Reading a nanobody interface, mutant by mutant

The target is a bacterial DUF721 domain-containing protein: MRRSKTQKIEELVKIVLKEQGLDVKLKELELIKAWEVVIGKNVANATTNLYVKNRKLYVQLRSSIIRNELMLIKTGLIRALNKEVDEQVIDDIVVR

The starting binder is a nanobody of 125 residues: DVQLVESGGGLVQPGGSLRLSCAASGFTFDTYIMGWFRQAPGKEREFIGAINEQLGRTYYADSEQGRFTISRDNSKNTLYLQMNSLRPEDTAVYYCAKHKGLLGRVYGVSDYDYWGQGTLVTVSS

Predicted complex (target, then binder):
């Protein structure tokens, strides 16, 4: 066998992750971790819920002023978040 | 790599005007808050102003008394500081800075993660 057992196991793990959709979930988690880096600490501290579903980032905030600001910068924010994780993970942000 | 390069500093007489430029690269220039600071000899870095173009907001330190104007040209990835009615106490090294985020507080040195090397402005007879 020309390939090592480690290389073959790694390839199988990648195939299983893809078949289970876990590669997508890992990128979604990476984007969620990027939230504070991209939006800034003050907004991150006001964020009460944050998750990805169907390529949309759902954001819940305790401040209506910050919510309105997010709505105004949505397009730039989507672009900055996707660039931070180097993949087109989301195509919309839903602010609640 | 994020890079910020200030230019346009120099010697100017009191009452004069000067426009500083900050060439930016390595990040999404049109989405981040950008700021101007200065540091006079023997003093700490002082906030001058900032721009959040996505919100359509410009912020200025009270000490500027309406003499300075921040603007930007997104086609050139360049931030500007127009300084009018210059006084000897405006003598300082001027820095442009990239904010850590797209929103938030704008006036603290710790709110910014990337800085240019600065450009010296000397206001003297």
């Amino acid at each position: 066998m020309r390939r090592s057992k480690t290389q073959k196991i790694e390839e199988l793990v990648k195939i299983v992750l893809k078949e289970q959709g876990l590669d997508v979930k890992l990128k979604e988690l990476e984007l969620i971790k990027a939230w504070e880096v991209v939006i800034g600490k003050n907004v991150a501290n006001a964020t009460t819920n944050l998750y990805v579903k169907n390529r949309k980032l759902y954001v819940q905030l305790r401040s209506s002023i910050i919510r309105n600001e997010l709505m105004l910068i949505k397009t730039g924010l989507i672009r900055a978040l996707n660039k931070e994780v180097d993949e087109q993970v989301i195509d919309d942000i839903v602010v609640r | 790599d994020v890079q910020l390069v200030e230019s346009g500093g120099g010697l100017v007489q009191p009452g004069g005007s000067l426009r500083l430029s900050c060439a930016a690269s390595g990040f999404t220039f049109d989405t981040y808050i950008m700021g101007w600071f200065r540091q006079a000899p023997g003093k700490e870095r002082e906030f001058i102003g900032a721009i959040n173009e996505q919100l359509g907001r410009t912020y200025y330190a009270d000490s500027e008394q309406g003499r300075f104007t921040i603007s930007r040209d997104n086609s050139k990835n360049t931030l500007y500081l127009q300084m009018n009615s210059l006084r000897p106490e405006d003598t300082a090294v001027y820095y442009c800075a990239k904010h850590k985020g797209l929103l938030g507080r704008v006036y603290g040195v710790s709110d910014y993660d990337y800085w240019g090397q600065g450009t010296l402005v000397t206001v003297s007879s």

Residues are numbered sequentially along each chain, with no antibody numbering scheme. All structures and outcomes here come from computed models of the complex, and none has been measured.

The site is mostly helical. Target residues V38, I39, V43, L70, L72, I73, L77 and A80 offer a nonpolar surface, accompanied by the charged E69 and R79. The binder meets it with three loops, CDR1, CDR2 and CDR3. Each mutant is made from the running best and compared with it, beginning with the starting binder.

Take Q54W, in CDR2, where the glutamine rests against target I73. Is this mutation deleterious to binding? Yes, it is predicted to be. The mutant cannot be placed reliably on the target, so we can only suspect that the indole is too bulky here.

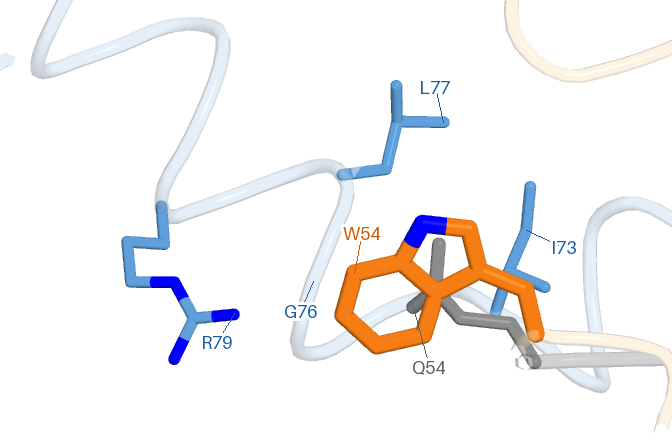
Q54W near target I73, G76, L77 and R79, with the old side chain in gray, the new one in orange and the target's residues in blue. Here and below, any dashes link polar atoms that lie close in one sampled model; the discussion ignores those that don't recur across predictions.

R57A replaces a CDR2 arginine that forms a salt bridge with target E69. Would this mutant bind more weakly than the running best, or more strongly? More weakly, the prediction says, and its position on the target is uncertain. Alanine cannot pair with a carboxylate, so the missing charge is the likely cause.

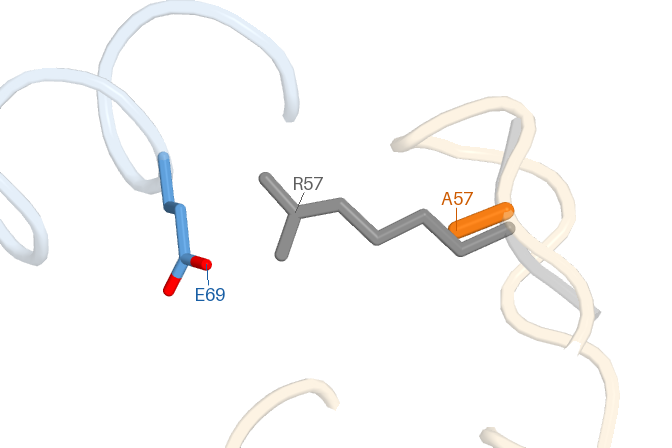
R57A beside target E69.

Y32W enlarges a CDR1 aromatic that only grazes target V38 and A80. Plainly, does it help or harm binding? It helps in the model, and this mutant becomes the running best. W32 itself just brushes V38, while binder T31 gains a hydrogen bond to target R79. The benefit may be indirect, through the way the loop sits.

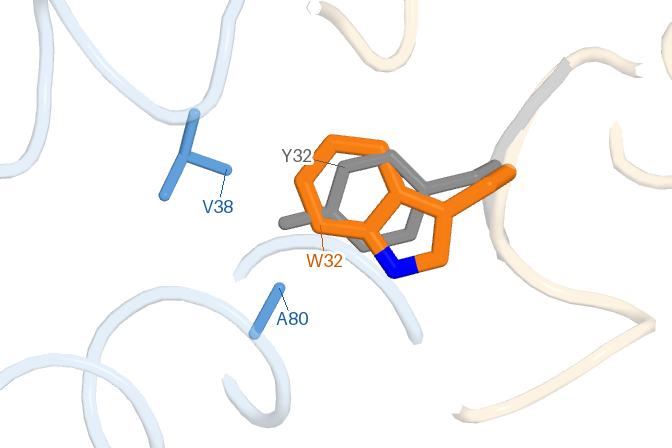
Y32W with target V38 and A80.

L55W changes the CDR2 leucine lying against target E69, L72 and I73. Is this mutant predicted to be the better binder? No, it is predicted to be far worse. No dependable binding arrangement emerges, perhaps because a rigid double ring cannot fit where leucine meets the helix.

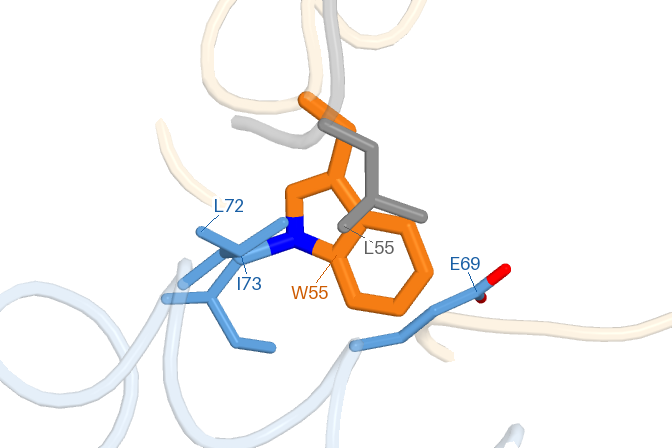
L55W with target E69, L72 and I73.

In CDR3, R105K exchanges an arginine that makes glancing contact with target N42. How would you characterise its impact on the bound state? The modelled state is essentially unaltered, and the running best keeps R105. Lysine skims N42 just as lightly, suggesting that neither long, positive side chain contributes much there.

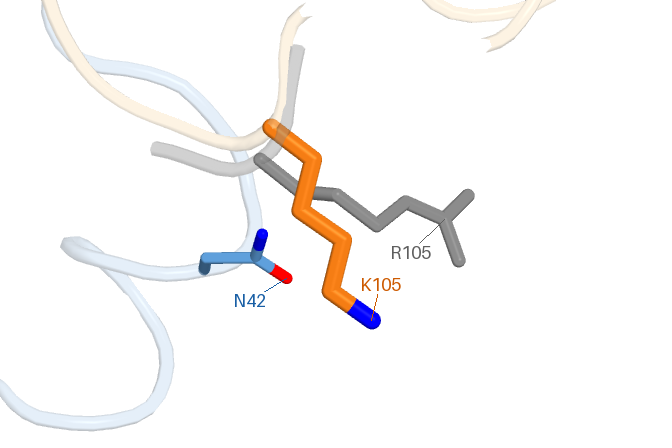
R105K beside target N42.

Consider two CDR3 mutations together, K100I and L102K. K100 lightly contacts target V37 and V38. L102 nestles among target V38, I73, L77 and A80, and its backbone hydrogen-bonds to that of V38. Does the pair strengthen the binder's hold? No, predicted binding gets far weaker, with no trustworthy placement. A charge entering that nonpolar patch is a plausible cause, but this mutant cannot separate the two mutations.

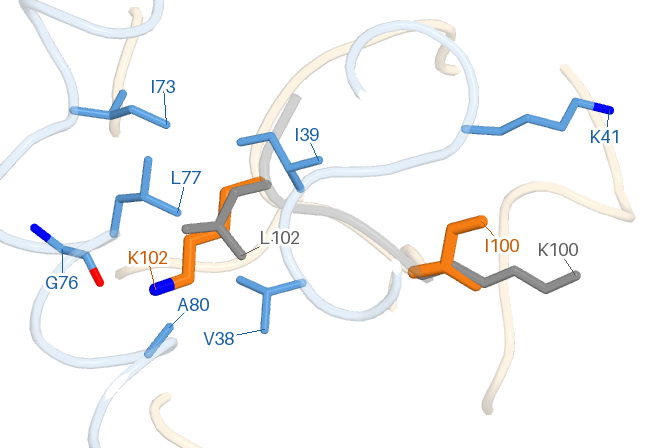
K100I and L102K laid onto the earlier design's pose, with target residues including V38, I73, L77 and A80.

L103T alters a CDR3 leucine that contacts target I39, V43, E69, L70 and I73 and shares a backbone hydrogen bond with I39. Is it deleterious? Yes, severely so in the prediction, which finds no convincing complex. Threonine is shorter and more polar, and probably leaves this hydrophobic space poorly filled.

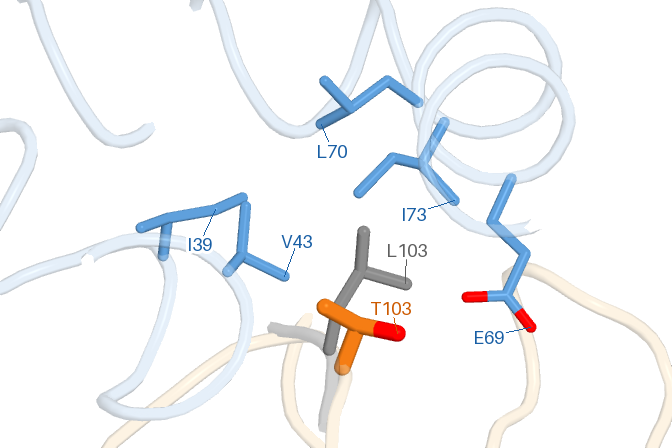
L103T laid onto the earlier design's pose, with target I39, V43, E69, L70 and I73.

T28L replaces a CDR1 threonine that scarcely reaches target K83. Should we expect weaker binding than the running best, or stronger? Stronger, by the prediction, so L28 joins W32 in the running best. The leucine lies against target R79, A80 and K83. Arginine and lysine have hydrocarbon stems beneath their charged tips, which probably give it a useful nonpolar surface.

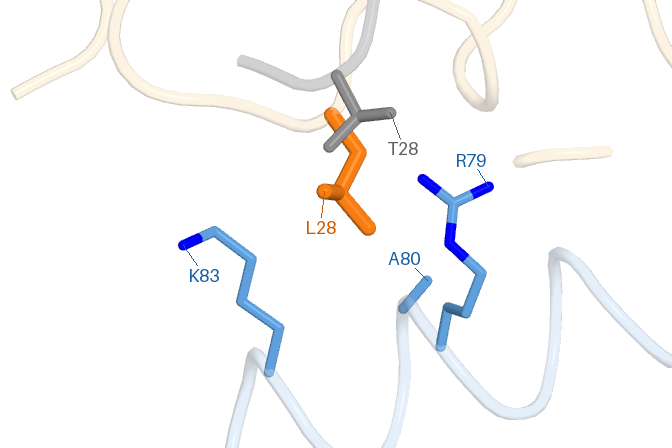
T28L with target R79, A80 and K83.

L55F puts a phenyl ring where the CDR2 leucine meets target E69, L72 and I73. Does that help or harm? It harms predicted binding greatly, and the model cannot settle on how the mutant sits. Since tryptophan fares similarly, this spot seems to accommodate aromatic bulk poorly.

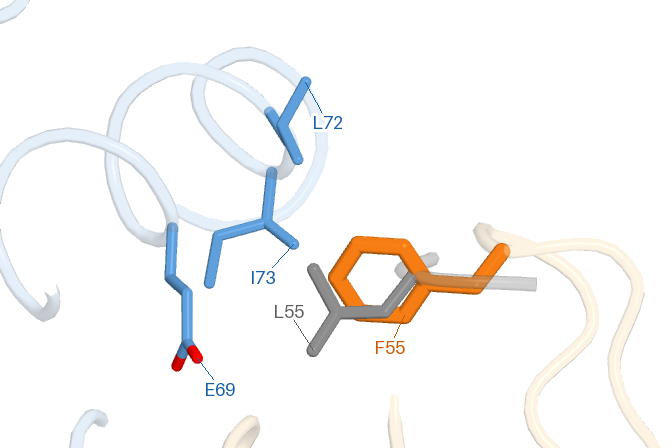
L55F with target E69, L72 and I73.

L28W enlarges the CDR1 residue now resting on target R79, A80 and K83. Is this the better binder in the prediction? No, it comes out worse, and L28 stays. Tryptophan keeps R79 and K83 but loses A80, perhaps because its broad ring cannot approach the small alanine between them.

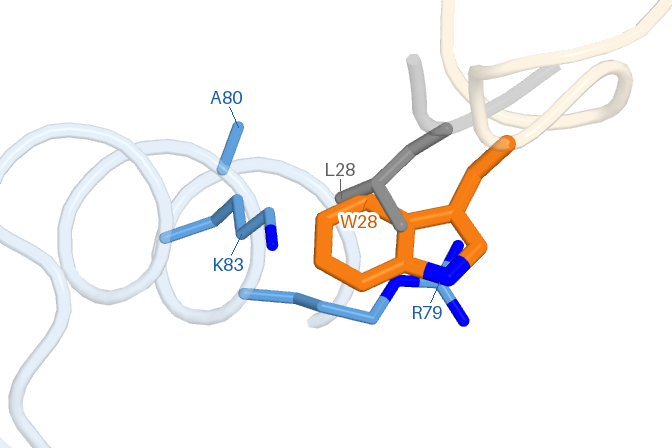
L28W with target R79, A80 and K83.

T31V swaps a hydroxyl for a methyl group in CDR1, where the threonine sits against target G76. What happens to the bound state? It is predicted to be stabilised, and V31 is carried forward. Valine also sits against G76, so the contacts do not explain the gain. A less polar group may simply suit the helix surface that glycine leaves exposed.

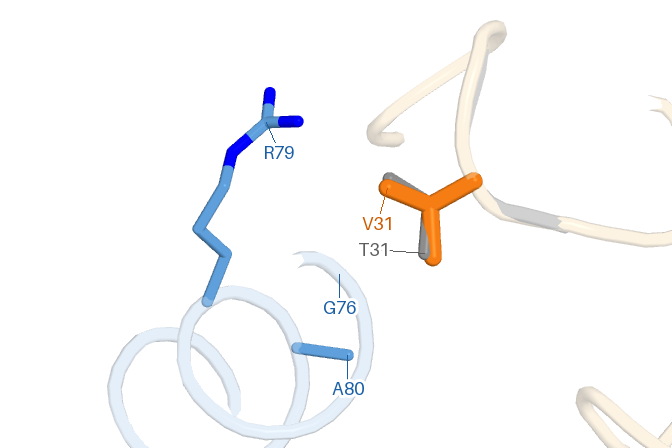
T31V with target G76, R79 and A80.

L102F changes the CDR3 leucine held among target V38, I73, L77 and A80, whose backbone at this stage hydrogen-bonds to both V38 and I39. Does it tighten the binder's grip? No, computed binding becomes far weaker, and the geometry of the complex is left in doubt. Phenylalanine is hydrophobic too, so size and shape probably matter here as well.

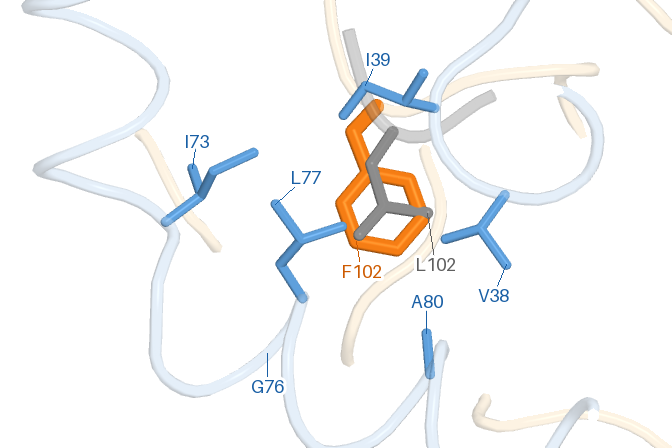
L102F with target V38, I39, I73, G76, L77 and A80.

L55V shortens the CDR2 side chain that spans target E69, L72 and I73. Is this deleterious to binding? Yes, according to the model, though less so than the aromatics. Valine retains only L72. Leucine appears to offer enough reach to cover the patch without the bulk of a ring.

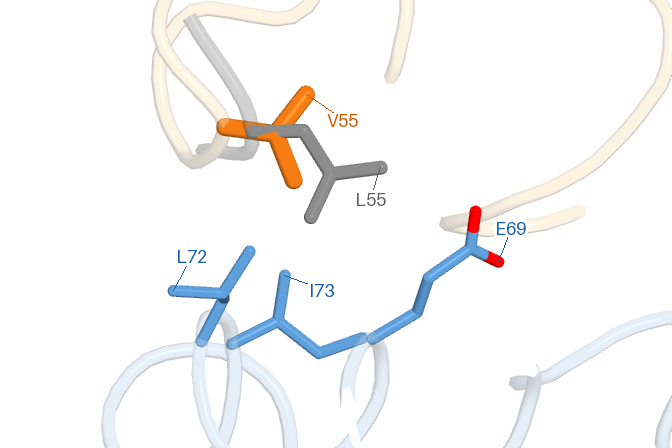
L55V with target E69, L72 and I73.

K100F replaces the CDR3 lysine at the fringe of target V37 and V38. Weaker than the running best, or stronger? The expectation is weaker, so K100 remains. The phenylalanine does make new contacts, with target G40 and K41, and these leave the loss unexplained. Touching more of the target need not improve a design.

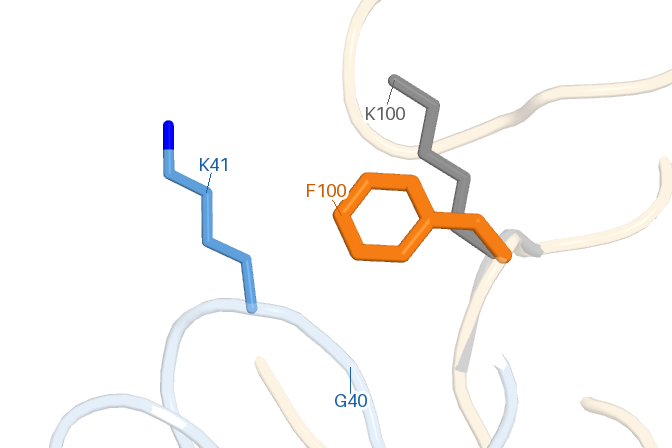
K100F with target G40 and K41.

Now take V31A with R105P. In CDR1, V31 leans on target G76, while in CDR3, R105 only skims target N42. Does the combination help or harm? It helps predicted binding, and both mutations enter the running best. A31 makes just faint contact with G76, whereas P105 settles against N42. Proline may also steady its loop, but neither mutation can be credited alone.

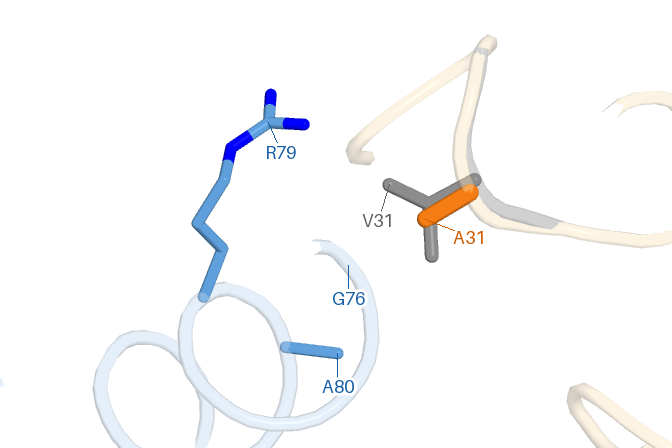
V31A with target G76, R79 and A80.

L103K substitutes the CDR3 leucine surrounded by target I39, V43, E69, L70 and I73. Is this mutant predicted to bind better? No, far worse, and it has no reliable docking position. Although target E69 is nearby, burying a charge among nonpolar residues probably costs too much. As with threonine, the inference is that this position needs hydrophobic filling.

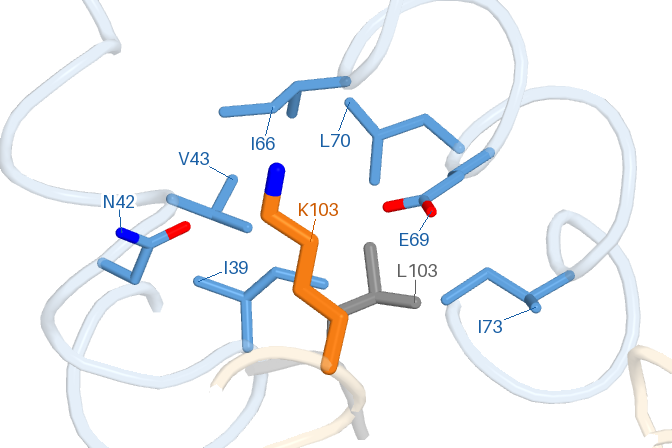
L103K laid onto the earlier design's pose, with target residues including I39, V43, E69, L70 and I73.

D30T replaces the CDR1 aspartate that forms a salt bridge with target R79. How does the bound state respond? It is destabilised in the model, and D30 stays. Threonine finds no lasting contact with the target, which points to the lost charge pair as the reason.

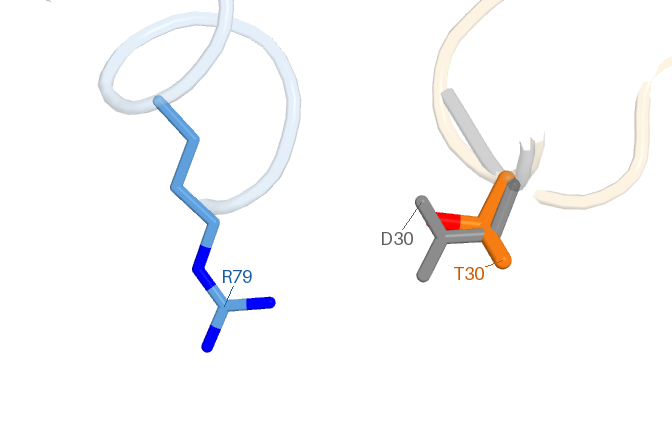
D30T beside target R79.

L28T returns threonine to the CDR1 position where leucine contacts target R79, A80 and K83. Does it strengthen the hold in this background? No, predicted binding weakens. T28 reaches R79 and A80 but loses K83. Elsewhere, binder A31 gains closer contact with target G76, while binder L103 loses target L70. The longer leucine again seems to suit position 28 better.

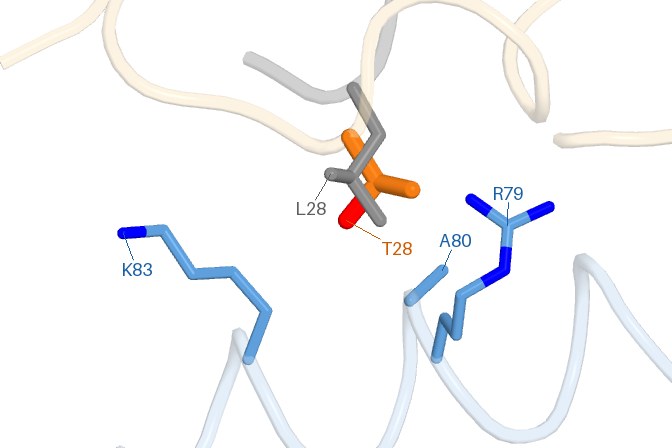
L28T with target R79, A80 and K83.

The best design overall differs from the start by T28L, T31A, Y32W and R105P. It is predicted to bind far better than the starting binder, with a confidently modelled interface, and has this sequence: DVQLVESGGGLVQPGGSLRLSCAASGFLFDAWIMGWFRQAPGKEREFIGAINEQLGRTYYADSEQGRFTISRDNSKNTLYLQMNSLRPEDTAVYYCAKHKGLLGPVYGVSDYDYWGQGTLVTVSS

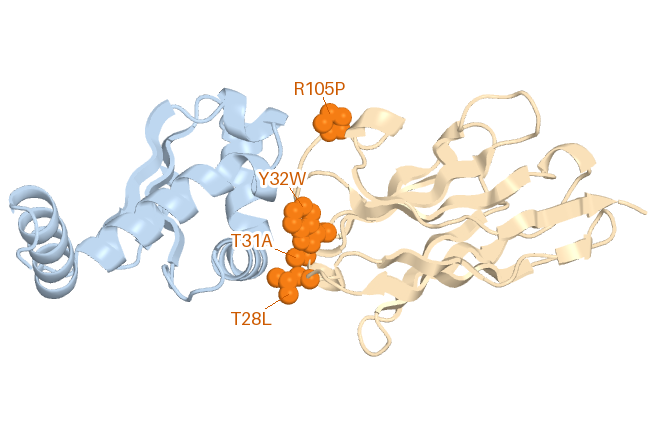
The whole final complex, with the target in pale blue, the binder in pale orange and the side chains that differ from the start as orange spheres.

So what does this target want from a binder? The predictions favor a core of well-fitted leucines. Binder L102 covers target V38, I73, L77 and A80, and binder L103 covers target I39, V43, E69, L70 and I73, while their backbones hydrogen-bond to V38 and I39 respectively. Binder L55 lies across target E69, L72 and I73. Around that core, they favor complementary charges, binder D30 with target R79 and binder R57 with target E69. They also favor keeping binder Q54, which in the final model touches target I73 and hydrogen-bonds to the backbone of G76.

At the binder's rim, the predictions favor leucine at 28 against target R79, A80 and K83, and tryptophan at 32, which ends up resting on target V38. A small nonpolar residue suits position 31, with alanine supported only alongside proline at 105. They disfavor aromatics at 54, 55, 100 and 102, tryptophan or threonine at 28, a shorter side chain at 55, polar or charged replacements in the CDR3 leucine pair, and the loss of either salt bridge.